Student: The target is a Peptidase C39 domain-containing protein from Enterobacterales.

Target sequence: MKTHPQYEPWLQGMLIIAKHYRLDFSAEHVRVTINHESQSPRQLVLEEMARQLGLGMRVVAAEAVSLDPWRLPLLAEFTGGQIAVITRMDNEGNVSLQFSGDGGLETTLTLEALGTRLKTLLVLRPLESTPDARGRLH

Starting minibinder: MSEERRREEEARAREVGERFRERGFEAELKVDEELDQVALILKKGGTEYAVVQLSMEGNYLLLDNRNNELLGMSKEIEPLLEIIEQ

Co-folded model of the target and the binder:
């Protein structure tokens, strides 16, 4: 049983993005930190979760008229409270997502269907703690 | 401090774009001040081939067009040029 259910979907989404960038950090360590800091404002908790996974974070209001493929992946909050990672987008406006808790199952939505449901977008990208290049290595 | 860093990142991205153009790619620079993101869209034969993103710390992230898969990450562009030529 998780002690902070409001953050678990976010953590799962961040882990998908961390894995996408081949970052290998422990989810259990992040959960311990959340238990200590859960009284902070939500954005600060999310920023700290991301940081512990090796990710920098920015919040974007989801009124973006169009998503661009070069901005992906992104972490999304839907109006119903669901959390998903938007992983890719084709030239025809079809968007692939992985919802938190779905075990890596991909769902496809049109850009129009996505736009009516989005509430928040997070940009998460590696902070990179190592100065030397490693190509495909962590 | 971040204005100067962003300007430097744009200049680096333009230079990197030239390196890819010398290798036969079309390179389009994307600058997004809201997301603090600079990217290069790489095309070959008019078809989108890959994307180069910058990390928060200024590393280059080479992403494959097909699955948006990370092909490499480096502080220098030369290793990424070698990857994309394979």
């Amino acid at each position: 049983m998780k002690t902070h259910p409001q953050y678990e979907p976010w953590l799962q989404g961040m882990l998908i993005i961390a894995k996408h960038y081949r970052l290998d950090f422990s989810a259990e360590h992040v959960r311990v930190t959340i238990n200590h800091e859960s009284q902070s404002p939500r954005q600060l908790v999310l920023e700290e979760m991301a940081r512990q996974l090796g990710l920098g974070m920015r919040v974007v209001a989801a009124e973006a008229v169009s998503l661009d493929p070069w901005r992906l992946p992104l972490l999304a909050e839907f109006t119903g409270g669901q959390i998903a990672v938007i992983t890719r987008m084709d030239n025809e406006g079809n968007v692939s997502l992985q919802f938190s808790g779905d075990g890596g199952l991909e769902t496809t939505l049109t850009l129009e269907a996505l736009g009516t449901r989005l509430k928040t977008l997070l940009v998460l990208r590696p902070l990179e703690s190592t100065p030397d290049a490693r190509g495909r290595l962590h | 401090m971040s204005e100067e860093r962003r300007r430097e990142e744009e200049a680096r991205a333009r230079e990197v774009g030239e390196r890819f153009r010398e290798r036969g790619f079309e390179a389009e620079l994307k600058v997004d001040e809201e997301l603090d993101q600079v990217a290069l869209i790489l095309k070959k034969g008019g078809t989108e081939y890959a994307v180069v993103q910058l990390s928060m710390e200024g590393n280059y992230l080479l992403l494959d067009n097909r699955n948006n898969e990370l092909l490499g990450m480096s502080k220098e562009i030369e290793p990424l040029l070698e990857i994309i030529e394979q």

All structures and binding outcomes here are computed predictions, and none has been measured.

How would you label tryptophan in place of the binder's Leu35: beneficial, detrimental or neutral?

Tutor: Beneficial, by prediction. This loop leucine rests against the target's Val60, Arg71 and Val123. Tryptophan keeps those and reaches Leu74 and Leu121, so its broad ring probably covers more of a greasy patch, though the binder also shifts. This mutant becomes the running best.

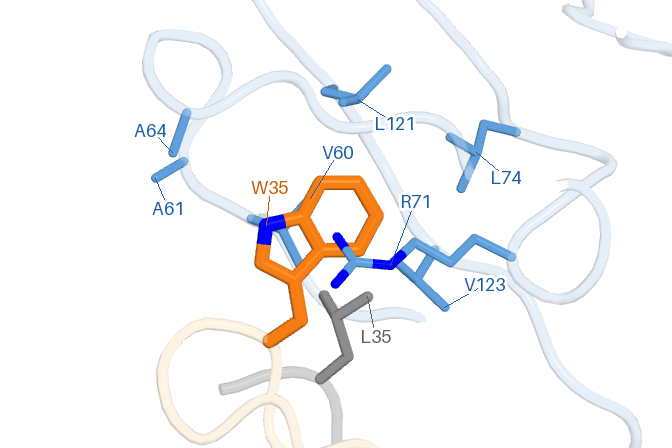
Tryptophan (orange) in place of Leu35 (gray), with target residues in blue, including Val60, Leu74 and Val123. Only one of the repeated predictions is pictured each time, with dashes for its possible hydrogen bonds; the description keeps to bonds found in a majority of the models.

Student: With glutamate in place of Asp36 and tyrosine in place of Leu62, how does the binder compare with the running best?

Tutor: It is predicted to bind better, and both edits carry forward. Glutamate preserves aspartate's salt bridge to the target's Arg58. Strand residue Leu62 had no steady contact, whereas tyrosine lies against the target's Tyr21 and Pro126. Rings pack well on such partners, but the edits come together and the pose moves, so neither earns sole credit.

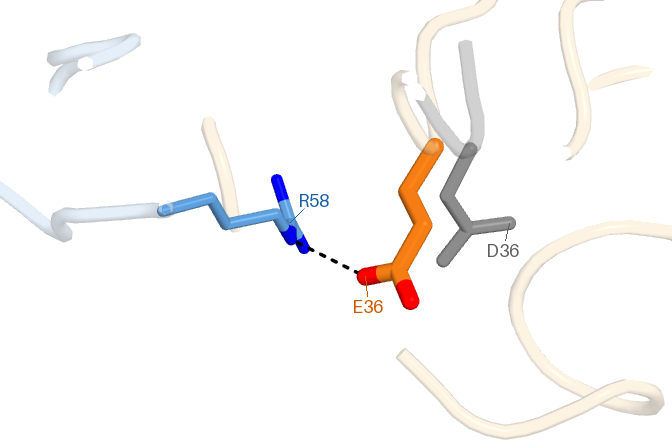
Glutamate in place of Asp36, beside the target's Arg58.

Student: What's the verdict on leucine in place of Trp35?

Tutor: Strongly detrimental in the prediction. Tryptophan spans the target's patch from Val60 to Leu121, and with leucine no reliable binding arrangement emerges. This version of the binder seems to depend on the larger side chain, even though the starting design had leucine.

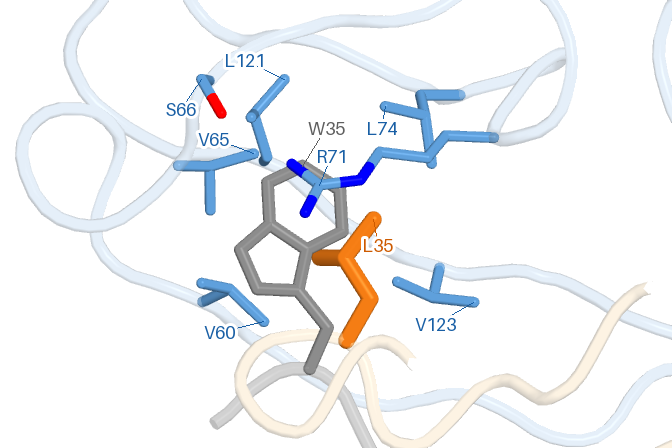
Leucine in place of Trp35, near the target's Val60, Leu74 and Leu121.

Student: Is binding lower or higher with aspartate in place of Glu36, glutamine in place of Met56 and valine in place of Tyr62?

Tutor: Predicted binding is much lower, and the binder's placement becomes uncertain. Loop residue Met56 lay against the target's Gly56, Arg58, Arg125 and Leu127. Glutamine is more polar, valine lacks the ring that met the target's Tyr21 and Pro126, and aspartate shortens the acid facing Arg58. Any of these could contribute.

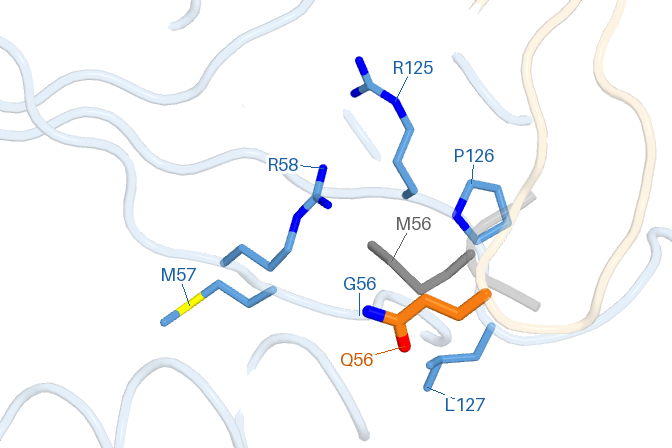
Glutamine in place of Met56, near the target's Gly56, Arg125 and Leu127.

Student: How would alanine in place of Asn68 and glutamate in place of Pro79 change engagement with the target?

Tutor: They weaken the modelled engagement. Asn68, in a loop, hydrogen-bonds to the backbone of the target's Pro69, which alanine's methyl group cannot do. Helix position 79 goes from grazing the target to having no steady contact. The missing hydrogen bond is a plausible cause, but it isn't isolated.

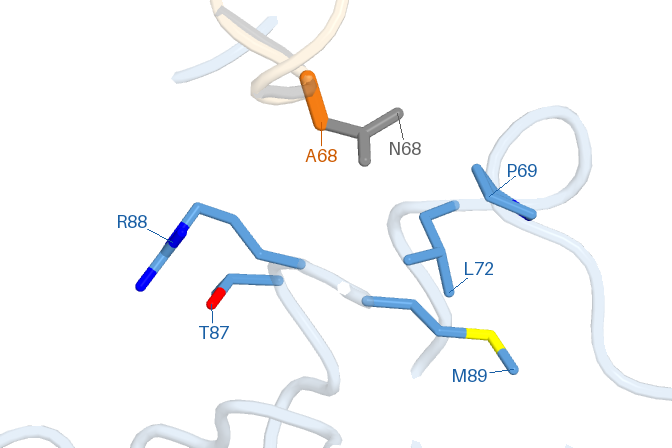
Alanine in place of Asn68, near the target's Pro69, Thr87 and Arg88.

Student: Tell me what leucine in place of Trp35 and isoleucine in place of Glu57 do to affinity.

Tutor: They sharply lower predicted affinity, leaving no dependable pose. Loop residue Glu57 sat against the target's Glu128, so isoleucine removes a pairing of like charges. That evidently doesn't make up for losing the tryptophan.

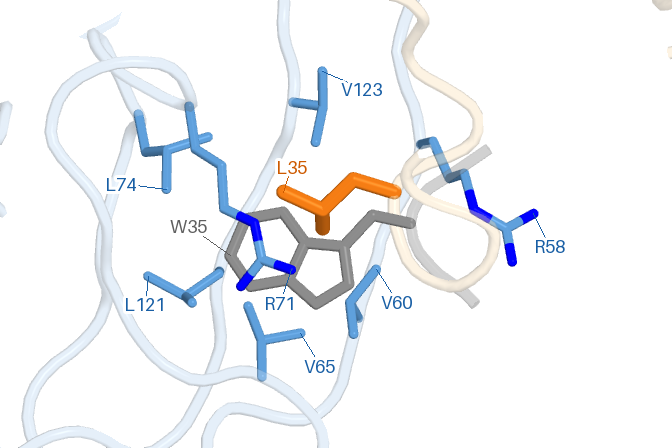
Leucine in place of Trp35, by the target's Val60, Arg71 and Val123.

Student: Which label fits proline in place of Ala39 and leucine in place of Val51?

Tutor: Highly detrimental, as computed. Both original strand residues touch the target's Trp70. Proline still does, but leucine doesn't, and the binder shifts, pulling its Lys30 and Ile41 off that ring. Proline lacks a backbone NH and may disturb the sheet that holds these side chains together, though leucine could share the blame.

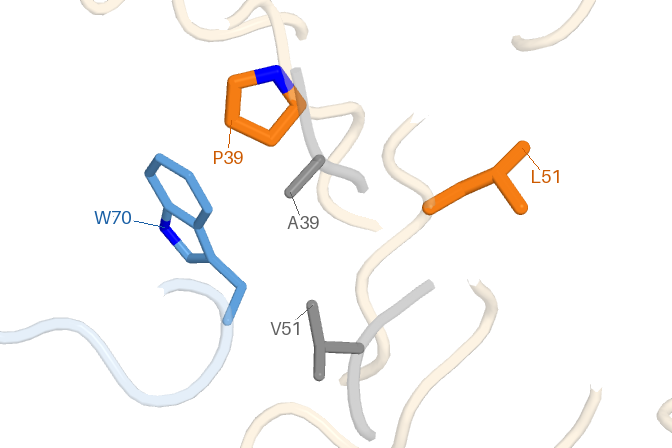
Proline in place of Ala39 and leucine in place of Val51, around the target's Trp70.

Student: How does a mutant with glutamate in place of Met1 and arginine in place of Trp35 compare with the running best?

Tutor: It is expected to bind far worse, and it finds no convincing position. Met1 only brushed the target's Arg58. Arginine at 35 would bring a positive charge into a largely hydrophobic patch beside the target's Arg71, making it the likelier culprit.

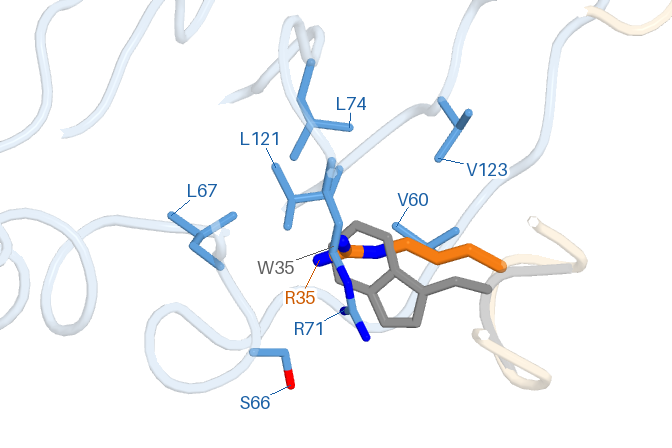
Arginine in place of Trp35, laid onto the earlier design's pose, near the target's Val60, Arg71 and Leu74.

Student: Your verdict on asparagine in place of Lys30 and isoleucine in place of Leu54?

Tutor: Detrimental, the prediction says. Asparagine still touches the target's Trp70, as lysine did, but strand position 54 loses its backbone hydrogen bond to the target's Arg125. The binder also moves, bringing its Arg5 near the target's like-charged Arg58. Since isoleucine has the same backbone groups as leucine, the lost bond probably reflects that movement.

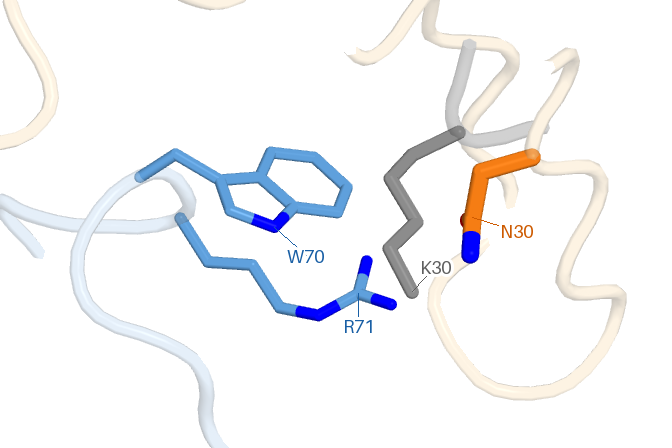
Asparagine in place of Lys30, beside the target's Trp70 and Arg71.

Student: Does binding go down or up with glutamate in place of Lys30 and alanine in place of Val51?

Tutor: Far down in the prediction, with no trustworthy pose. Both original residues lean on the target's Trp70. Lysine's long chain and positive tip suit an aromatic face better than glutamate does, and alanine offers less surface than valine, so both edits may erode the same contact site.

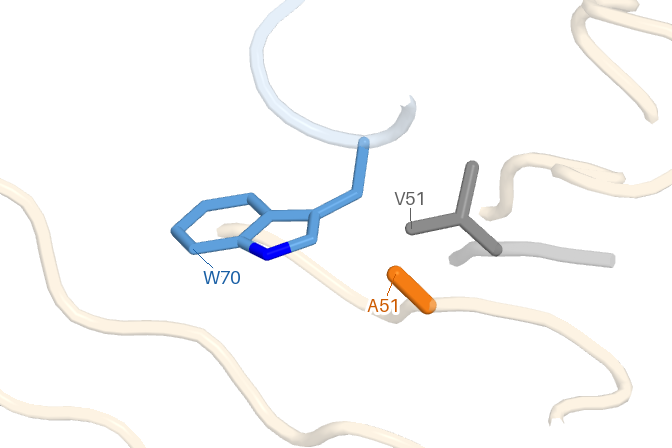
Alanine in place of Val51, next to the target's Trp70.

Student: What happens to engagement with leucine in place of Trp35, isoleucine in place of Glu57 and tyrosine in place of Asp64?

Tutor: Predicted engagement strengthens, and this mutant is the new running best. Strand residue Asp64 hydrogen-bonded to the target's His20. Tyrosine keeps that bond, packs against the histidine and adds a bond to the target's Tyr21. In the shifted pose, Ile57 trades the target's Glu128 for Gly56, Met57 and Arg125, while Leu35 fits the patch around Val60.

The first two edits fared very badly without Tyr64, so tyrosine makes the difference in this combination, perhaps by steadying a pose that suits them.

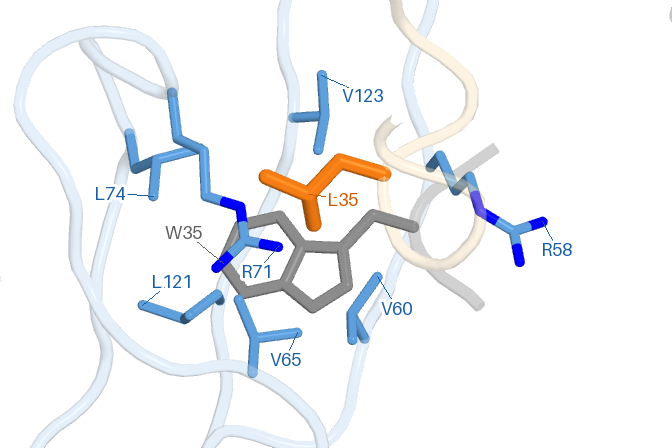
Leucine in place of Trp35, among the target's Val60, Val65, Leu74 and Val123.

Student: What do glutamate in place of Tyr62 and valine in place of Gly72 do to affinity?

Tutor: They lower expected affinity greatly. Glutamate gains a hydrogen bond to the target's Tyr21 and a salt bridge to Arg125, but loses tyrosine's packing on Pro126. Strand residue Gly72 skimmed the target's Leu137 and His138, and valine makes no lasting contact. The new polar bonds apparently cannot repay the lost ring, the added bulk at 72, or both.

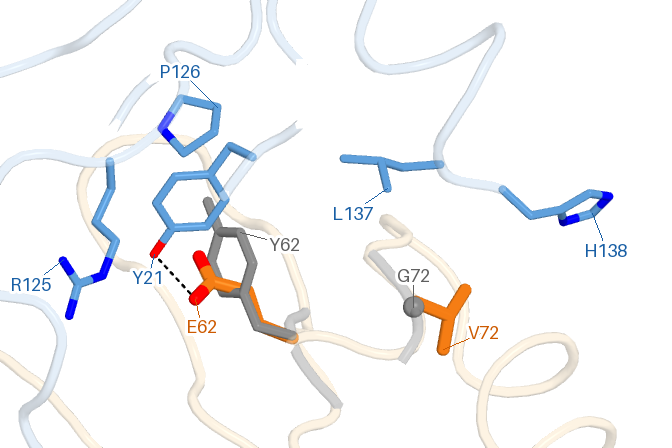
Glutamate in place of Tyr62 and valine in place of Gly72, with the target's Tyr21, Arg125, Pro126 and Leu137.

Student: How would you label glycine in place of Glu36 and phenylalanine in place of Tyr60?

Tutor: Beneficial, as modelled, so both join the running best. Glycine gives up the salt bridge to the target's Arg58. In its loop, phenylalanine keeps tyrosine's packing on the target's Pro126 but loses a hydrogen bond to the Thr130 backbone. These contacts don't explain the gain, but they suggest neither polar interaction is essential here.

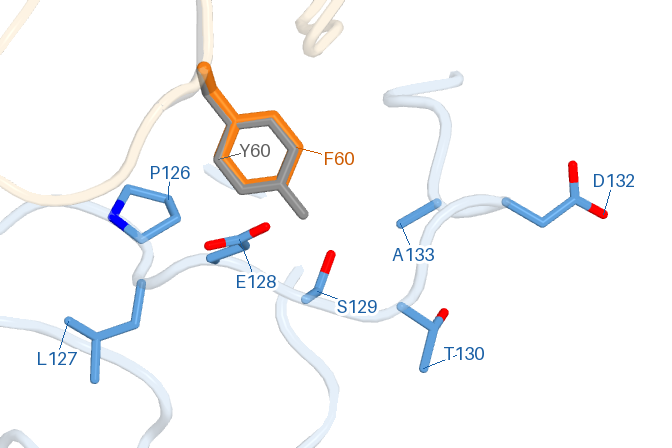
Phenylalanine in place of Tyr60, near the target's Pro126 and Thr130.

Student: With tyrosine in place of Leu35, how does the binder compare with the running best?

Tutor: It is predicted to bind worse. Tyrosine reaches the target's Leu121 but loses Val65, and the binder's Gln37 and Ile57 both come off the target's Val123. Tryptophan helped here earlier, so size alone is no explanation. The ring or its hydroxyl may fit the present arrangement poorly.

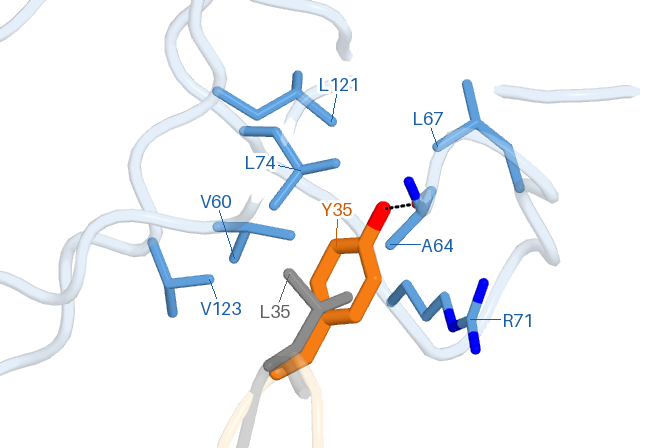
Tyrosine in place of Leu35, near the target's Val60, Leu121 and Val123.

Student: And the verdict on phenylalanine in place of Asn59 and aspartate in place of Asn68?

Tutor: Severely detrimental, by prediction. Loop residue Asn59 hydrogen-bonds to the target's Glu128, which phenylalanine can only lean against. Asn68 now bonds to the backbone of the target's Met89, and aspartate hardly makes contact. Both edits remove an amide that can donate hydrogen bonds, which may explain the loss.

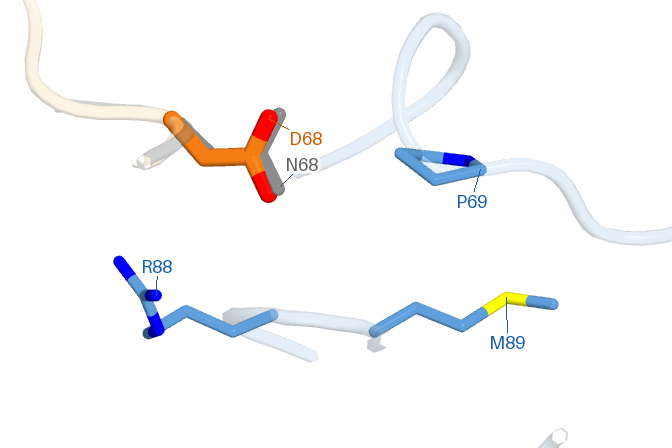
Aspartate in place of Asn68, near the target's Pro69, Arg88 and Met89.

Student: Is binding lower or higher with valine in place of Lys30, aspartate in place of Glu34 and leucine in place of Ala39?

Tutor: Much lower, as computed. Valine loses lysine's contact with the target's Trp70, while leucine keeps alanine's. Loop residue Asp34 retains the backbone bond to the target's Arg58 and adds a salt bridge to Arg71, but the binder's Leu35 slips off the target's Val60. Lost packing may outweigh the new charge pair.

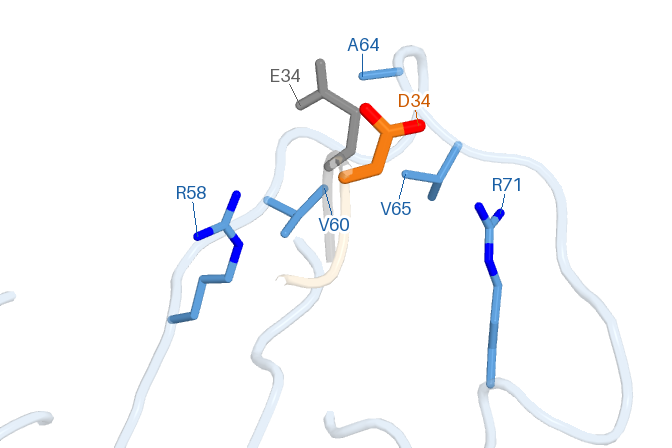
Aspartate in place of Glu34, near the target's Arg58, Val65 and Arg71.

Student: Which design is best overall, and what does this target want?

Tutor: The mutant that introduced Gly36 and Phe60. It also carries Ile57, Tyr62 and Tyr64, with position 35 back at leucine. It has a confidently modelled interface and is predicted to bind far better than the start.

Its sequence: MSEERRREEEARAREVGERFRERGFEAELKVDEELGQVALILKKGGTEYAVVQLSMIGNFLYLYNRNNELLGMSKEIEPLLEIIEQ

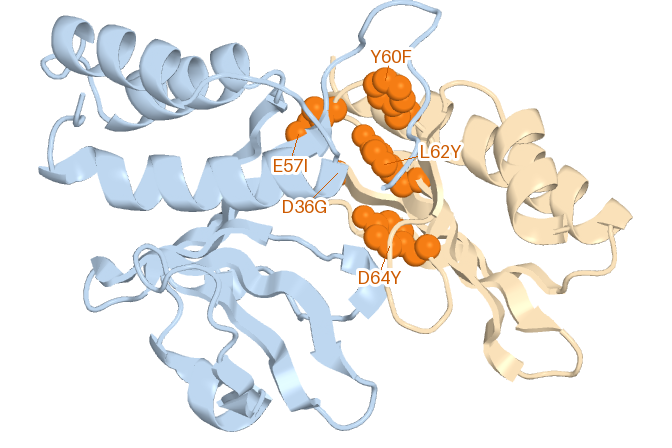
The final complex, with the target pale blue, the binder pale orange and side chains that differ from the start as orange spheres.

Tutor: The predictions favor a hydrophobic residue at binder position 35 against the target's Val60, Leu74 and Val123: leucine in the final setting, tryptophan in the earlier one. They favor binder rings at 60 and 62 against the target's Pro126, and tyrosine at 64 to pack on and hydrogen-bond with the target's His20. The binder's Ile57 adds nonpolar packing near the target's Met57 and Val123.

The target's Trp70 is best met by the binder's Lys30, Ala39 and Ile41, with Val51 retained nearby. Binder asparagines at 59 and 68 supply hydrogen bonds, and Asp32 pairs with the target's Arg71.

The predictions disfavor tyrosine at binder position 35 and, from combined edits only, arginine there, proline at 39, and replacing Lys30, Tyr62 or those asparagines. They also caution against trading packing for a salt bridge, or judging a side chain apart from its neighbors.